# Minibinder design against a bacterial nucleotidyltransferase family protein

The target is a nucleotidyltransferase family protein from bacteria.

Target sequence: MQLRALYPDFREFLRLLNENGAEYLLIGGYAVGYYGYVRATADMDVWVSTSAENAERVRQALAQFGFAADASQIRFEPGDIYRLGVPPYRLEIVTEIDGVEFAECYARRVMVEVDGLAIPVIDLLSLRKNKLASGRPKDLADLAALPEPDDS

Starting binder: GISYMKLMVKAQQLYYKYKDDPEKGEYYEDLMHKQALMMIAKVMFGSVKLLEIVENMSPKTASKVYKYLDKNVDWEDLTAEIFEKILKEFQ

Here is the predicted structure of the unmutated complex.
Amino acid sequence: MQLRALYPDFREFLRLLNENGAEYLLIGGYAVGYYGYVRATADMDVWVSTSAENAERVRQALAQFGFAADASQIRFEPGDIYRLGVPPYRLEIVTEIDGVEFAECYARRVMVEVDGLAIPVIDLLSLRKNKLASGRPKDLADLAALPEPDDS
Amino acid sequence: GISYMKLMVKAQQLYYKYKDDPEKGEYYEDLMHKQALMMIAKVMFGSVKLLEIVENMSPKTASKVYKYLDKNVDWEDLTAEIFEKILKEFQ
């Protein structure tokens, strides 16, 4: 299992999240690519904790990334979604995903290193639960292509 | 080098700021789409040739190309050959 090479701006954002001590999980197409099969999409989906302390750390990462004015206005309350750009190079920061809770998934996170960058990825069981709960045709196709989890 | 993602996002922010102004709103939407095509040329395909083609497009033409791609092509299936063909059809 291997994470695809990150587009430099996406890598910079994850590095800034790490440097600020933000709690997050790499989800979506990059996570599917890690466990199953690599897709051509370059969109990046990041799931963040909504604690006040974490929201401030994510805002600091966004400010350092170059979006200080926008960052000051972002609340990151439960249900909030923040999008930068358009497909196929959209960065999406979410606070909730279907079928799973952040704290449980974060405790189970899979740490992946890419060129010296440590990246917390959603675990396979949680990813499968998320895809099943989301239930769109693309989500079910992703679920069918993911390996079966080990019973642990 | 140039961060086309940050340029695209800046144009997107200006689009939202001016979305009630038809002329400025349309201009910044078009610019955002041009920057997205620049990213496809540079990041997805690593092609100086494709980057130069997109760079020489007006924002309005680039936006038509982007909208066509977004509607008619699965981004996962896009190739440099298909992208070049479509770019040239809108030139």

All structures and binding effects here are predictions, and experiments might show something different.

## Around the target's Val86 and Arg39 loops

The first mutant changes binder tyrosine 66 to leucine. In helix 4, the tyrosine rests against target Val86 and hydrogen-bonds to the Pro87 backbone. The mutation is predicted to weaken binding greatly. Leucine only grazes both residues, suggesting that the ring's reach, its hydroxyl or both matter.

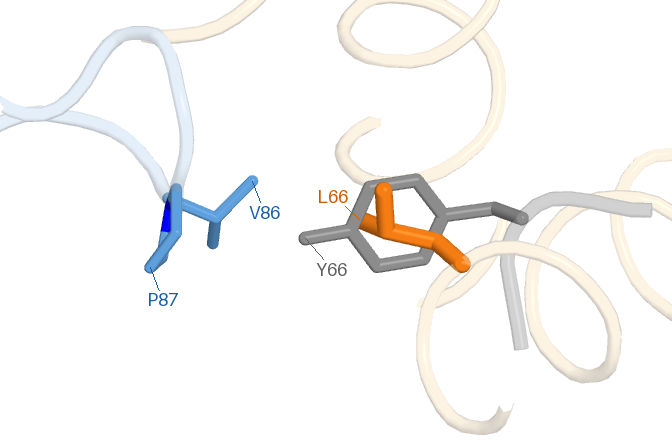
Binder tyrosine 66 to leucine, with the old side chain gray, the new one orange, and target Val86 and Pro87 blue. Only one of the repeated predictions is pictured each time, with dashes for its possible hydrogen bonds; some don't hold up in repeat predictions, and the text doesn't count them.

The next mutant combines serine 3 to alanine, methionine 32 to histidine and glutamate 76 to aspartate. Originally, the serine hydrogen-bonds to target Asp9, the methionine touches Val86, and the glutamate forms a salt bridge with Arg39. The combination ranks far worse than the start. Binder Ala3 has no stable contact, His32 stays on Val86, and Asp76 shifts to target Ala40 and Thr41. Binder Met44 also stops packing against target Tyr89. No single mutation can be blamed.

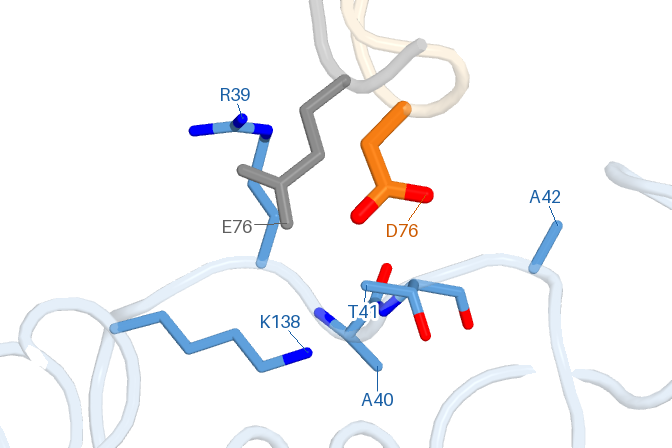
Binder glutamate 76 to aspartate, near target Arg39, Ala40 and Thr41.

Glutamate 76 to valine changes only the binder loop residue that pairs with target Arg39. It is predicted to be neutral, and the start remains the running best. Valine touches target Ala40 instead, so the salt bridge appears dispensable.

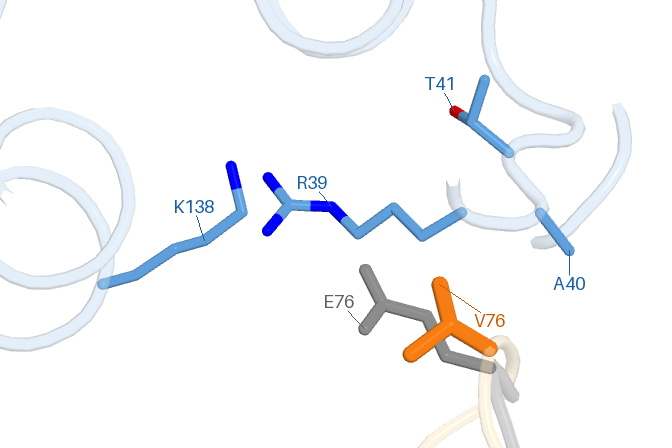
Binder glutamate 76 to valine, near target Arg39, Ala40 and Thr41.

## Along target residues Gly85 to Tyr89

Tyrosine 66 to isoleucine again replaces the binder ring that meets target Val86 and Pro87. This mutant ranks far worse. Its placement is too uncertain to interpret, but the result agrees with leucine's: a shorter aliphatic side chain seems a poor substitute here.

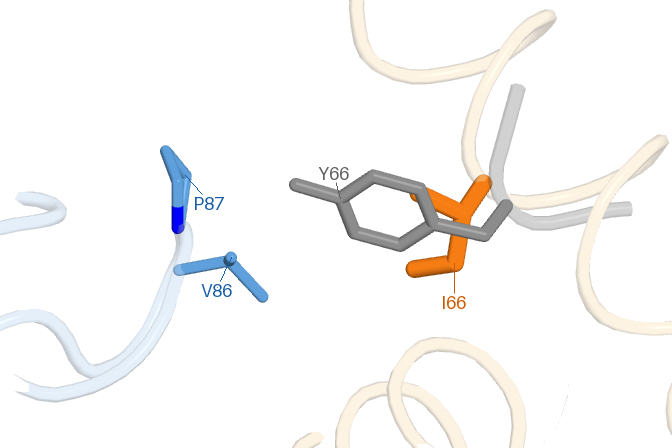
Binder tyrosine 66 to isoleucine, beside target Val86 and Pro87.

In binder helix 2, methionine 44 to phenylalanine alters a residue that lies against target Pro88 and Tyr89 and bonds to the latter through its backbone. The change is predicted to be strongly deleterious. Phenylalanine keeps both Tyr89 interactions but trades Pro88 for target Tyr7. A rigid ring may follow this loop less well than flexible methionine.

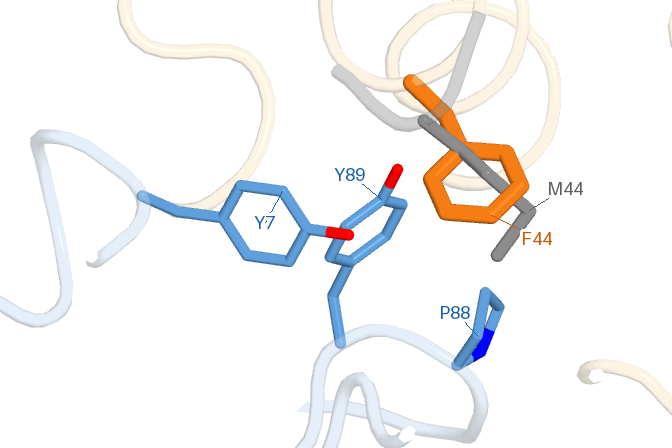
Binder methionine 44 to phenylalanine, with target Tyr7, Pro88 and Tyr89.

Methionine 8 to leucine, in binder helix 1, replaces a contact with target Gly85. Binding is predicted to weaken. Leucine touches both Gly85 and Val86, and binder Met5 gains interactions with target Asp9 and Leu84, so the contacts do not explain the loss.

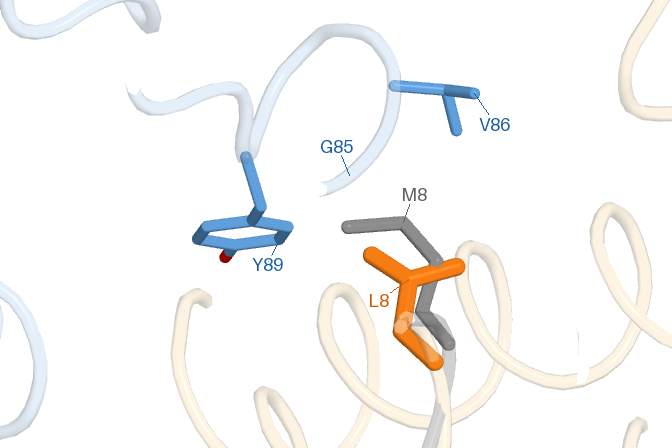
Binder methionine 8 to leucine, with target Gly85, Val86 and Tyr89.

Methionine 39 to arginine changes a helix 2 residue lying against target Tyr7 and Tyr89. It ranks worse than the running best. Arginine keeps Tyr89 and bonds to its backbone but leaves Tyr7, while binder Met44 loses its Pro88 contact and its bond to Tyr89. The long, charged side chain may disturb packing on this aromatic patch.

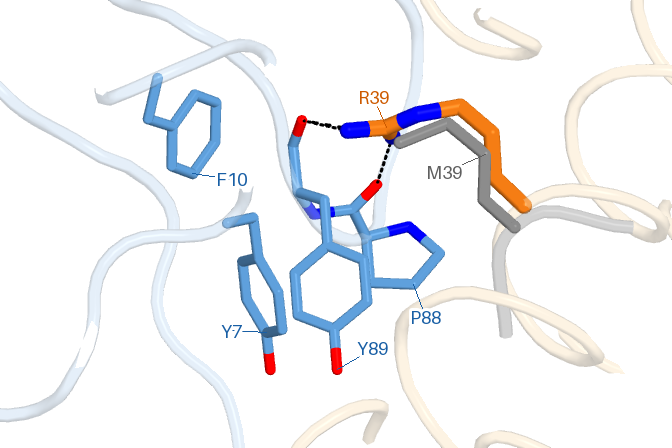
Binder methionine 39 to arginine, near target Tyr7, Pro88 and Tyr89.

Another mutant joins serine 3 to leucine, isoleucine 40 to tyrosine and glutamate 76 to histidine, at positions that meet target Asp9, Pro88 and Arg39, respectively. Together they are predicted to weaken binding sharply. Binder Leu3 finds no lasting partner, Tyr40 adds target Tyr89, and His76 moves to target Arg4 and Thr41. In helix 1, binder Met5 loses target Phe10, and target Phe65 exchanges binder Lys6 for Ile2 and Met5. The binder may sit differently, though the responsible mutation is unclear.

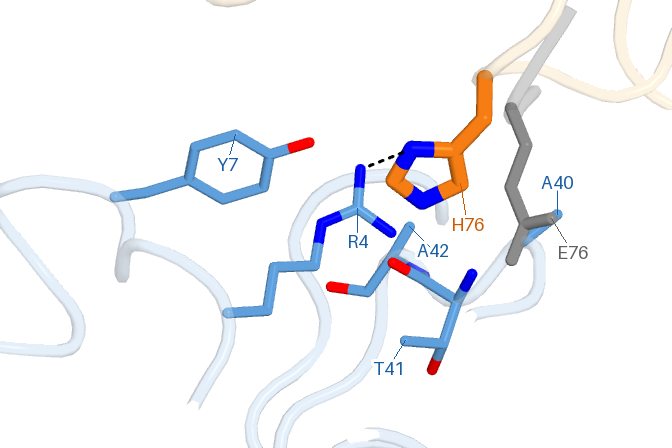
Binder glutamate 76 to histidine, with the old binder overlaid on the new pose, near target Arg4, Ala40 and Thr41.

Glutamine 12 to leucine replaces a binder side chain that touches target Gly85 and hydrogen-bonds to its backbone. The mutant ranks far worse. Leucine makes no consistent contact, probably because the exposed glycine backbone calls for a polar partner.

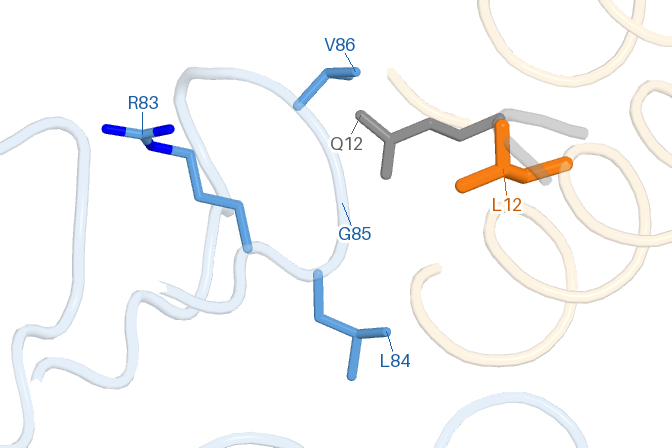
Binder glutamine 12 to leucine, beside target Arg83 through Val86.

## The aromatic surface around target Tyr7 and Phe65

Methionine 5 to tryptophan changes a helix 1 residue nestled among target Tyr7, Asp9, Phe10 and Leu91. It is predicted to strengthen binding and becomes the running best. Tryptophan keeps those neighbors, adds target Phe65, Phe67, Leu84 and Tyr89, and hydrogen-bonds to the Tyr89 backbone. The indole likely fills this mostly hydrophobic pocket more completely while supplying a hydrogen-bond donor. Elsewhere, binder Lys6 gains target Asp9, and binder Asp74 pairs with target Lys138.

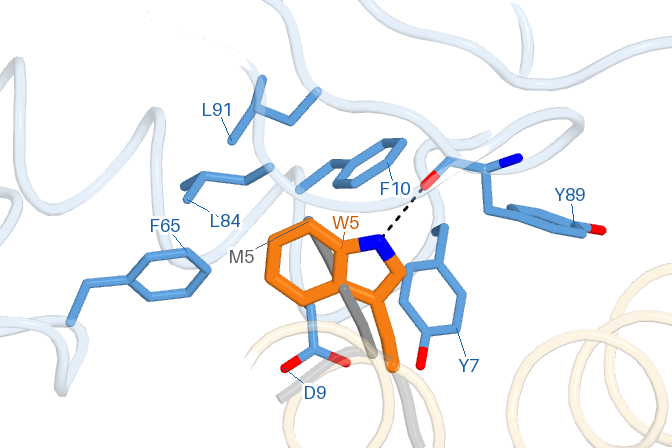
Binder methionine 5 to tryptophan, among target Tyr7, Phe10, Phe65, Leu84, Tyr89 and Leu91.

With Trp5 in place, a mutant adds lysine 6 to glutamine, methionine 32 to isoleucine and methionine 44 to isoleucine. The lysine engages target Asp9, Glu12 and Phe65, while the methionines cover Val86, Pro88 and Tyr89. The set is predicted to be deleterious. Binder Gln6 only bonds to Asp9, Ile32 retains Val86, and Ile44 keeps just its packing against Tyr89. The lost salt bridges to target Glu12 and Lys138 could contribute, as could the reduced loop contact.

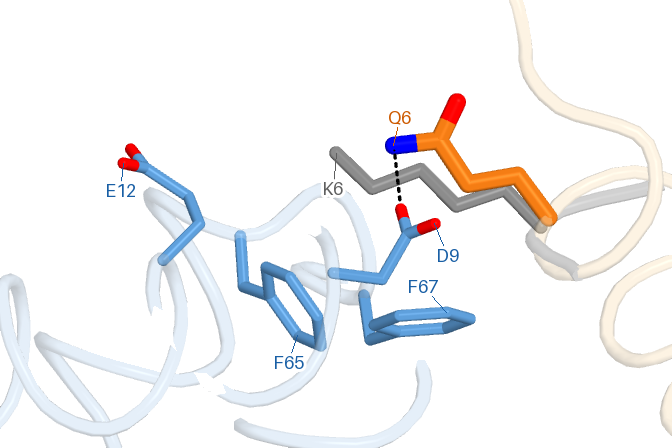
Binder lysine 6 to glutamine, with target Asp9, Glu12, Phe65 and Phe67.

Serine 3 to histidine, tryptophan 5 to methionine and glutamate 76 to glutamine come next. In the running best, these positions contact target Asp9, the hydrophobic pocket and the Arg39 to Thr41 loop, respectively. This mutant ranks far worse. Binder His3 takes over Glu12 and the Phe65 backbone from Lys6, Met5 covers less of the pocket, and Gln76 touches only target Ala40. Losing tryptophan probably explains part of the drop, given its benefit alone.

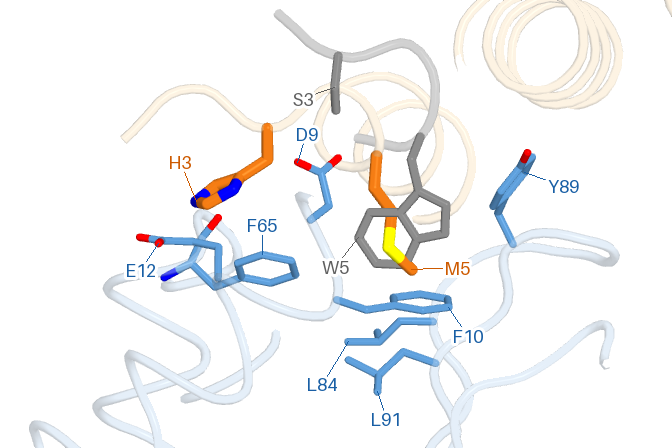
Binder tryptophan 5 to methionine and serine 3 to histidine, near target Asp9, Phe10, Glu12 and Phe65.

Valine 43 to glutamate alters a helix 2 contact with target Tyr7 and Tyr89. Predicted binding is essentially unchanged, and the mutation is not kept. Glutamate still touches Tyr7, and its charge may be tolerated because it can face solvent.

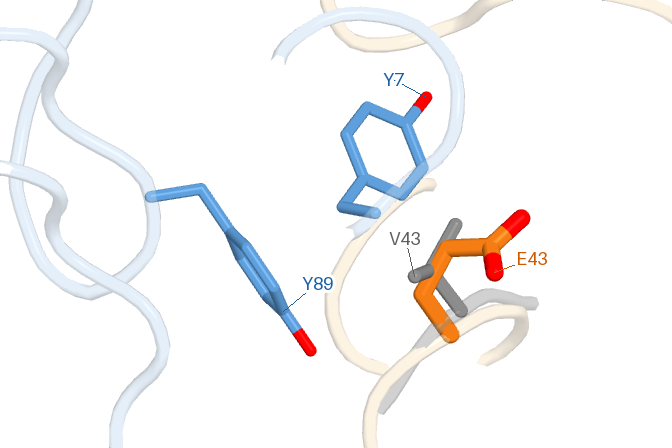
Binder valine 43 to glutamate, beside target Tyr7 and Tyr89.

A further mutant carries lysine 10 to phenylalanine, methionine 39 to valine and valine 43 to phenylalanine. The lysine bonds to the backbone of target Gly66, and the other two touch Tyr7 and Tyr89. The trio is predicted to be beneficial and joins Trp5 in the running best. Binder Phe10 meets target Phe67, Val39 retains both tyrosines, and Phe43 lies against target Tyr7 and Pro8. Added aromatic packing plausibly outweighs the lost polar contacts, including the salt bridge to target Lys138, but no mutation is tested alone.

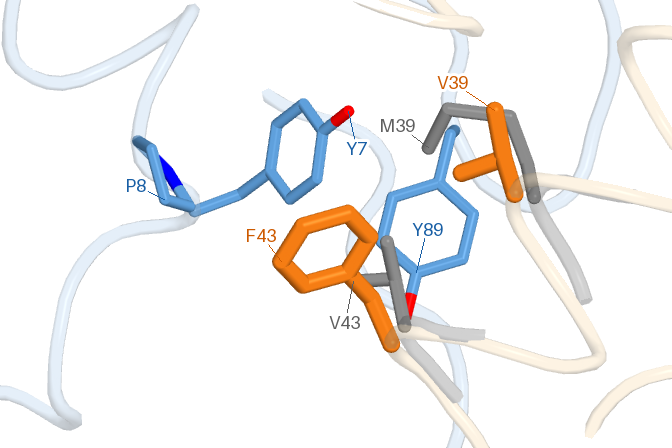
Binder valine 43 to phenylalanine and methionine 39 to valine, with target Tyr7, Pro8 and Tyr89.

Tryptophan 5 to phenylalanine is then combined with isoleucine 40 to tryptophan and tryptophan 75 to aspartate. Binder Trp5 occupies the pocket, Ile40 touches target Pro88, and Trp75 covers target Thr41, Pro87 and Pro88. Much weaker binding is predicted. Phe5 loses target Phe67, Tyr89 and Leu91, Trp40 adds Tyr89, and Asp75 loses Pro87. Binder Met44 also leaves Pro88. An underfilled pocket and poorer cover of the prolines are both plausible causes.

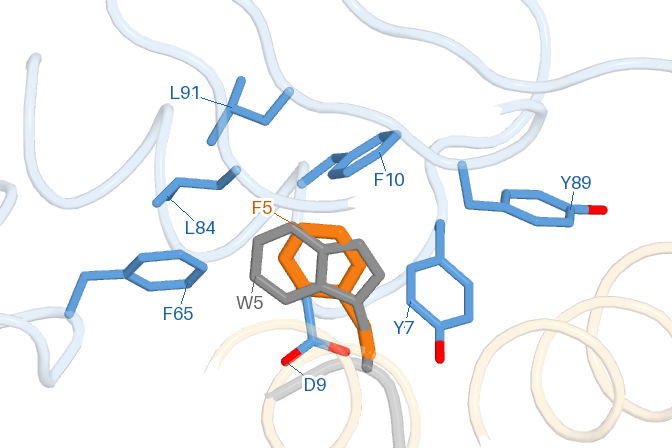
Binder tryptophan 5 to phenylalanine, among target Tyr7, Phe10, Phe65, Tyr89 and Leu91.

## The interface as a whole

The best design overall carries methionine 5 to tryptophan, lysine 10 to phenylalanine, methionine 39 to valine and valine 43 to phenylalanine. It ranks far better than the start, and its interface is confidently predicted.

Final binder: GISYWKLMVFAQQLYYKYKDDPEKGEYYEDLMHKQALMVIAKFMFGSVKLLEIVENMSPKTASKVYKYLDKNVDWEDLTAEIFEKILKEFQ

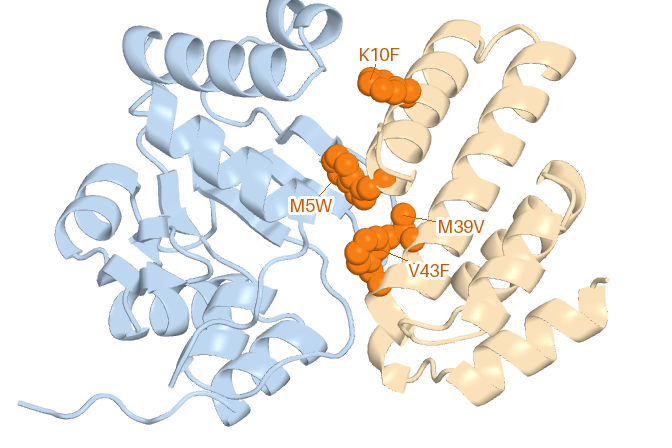
The final complex, with the target pale blue, the binder pale orange and the mutated side chains as orange spheres.

The predictions favor tryptophan at binder position 5, where it spans the hydrophobic pocket and bonds to the backbone of target Tyr89. Around it, they favor binder Phe10, Val39 and Phe43 as a group, placing nonpolar side chains against target Phe67, Tyr7, Pro8 and Tyr89.

Along the target's Gly85 to Tyr89 loop, they favor binder Gln12 and Tyr66, whose side chains hydrogen-bond to the backbone, and flexible methionines at positions 8 and 44. Position 76 tolerates valine and position 43 tolerates glutamate, without predicted gain. Binder Ser3, Lys6, Met32, Ile40 and Trp75 are reasonable to keep, though they change only in combinations.

The predictions argue against aliphatic replacements at binder positions 12 and 66, leucine at 8, arginine at 39 and phenylalanine at 44. Overall, they favor filling the aromatic pocket while preserving the hydrogen bonds to the neighboring loop.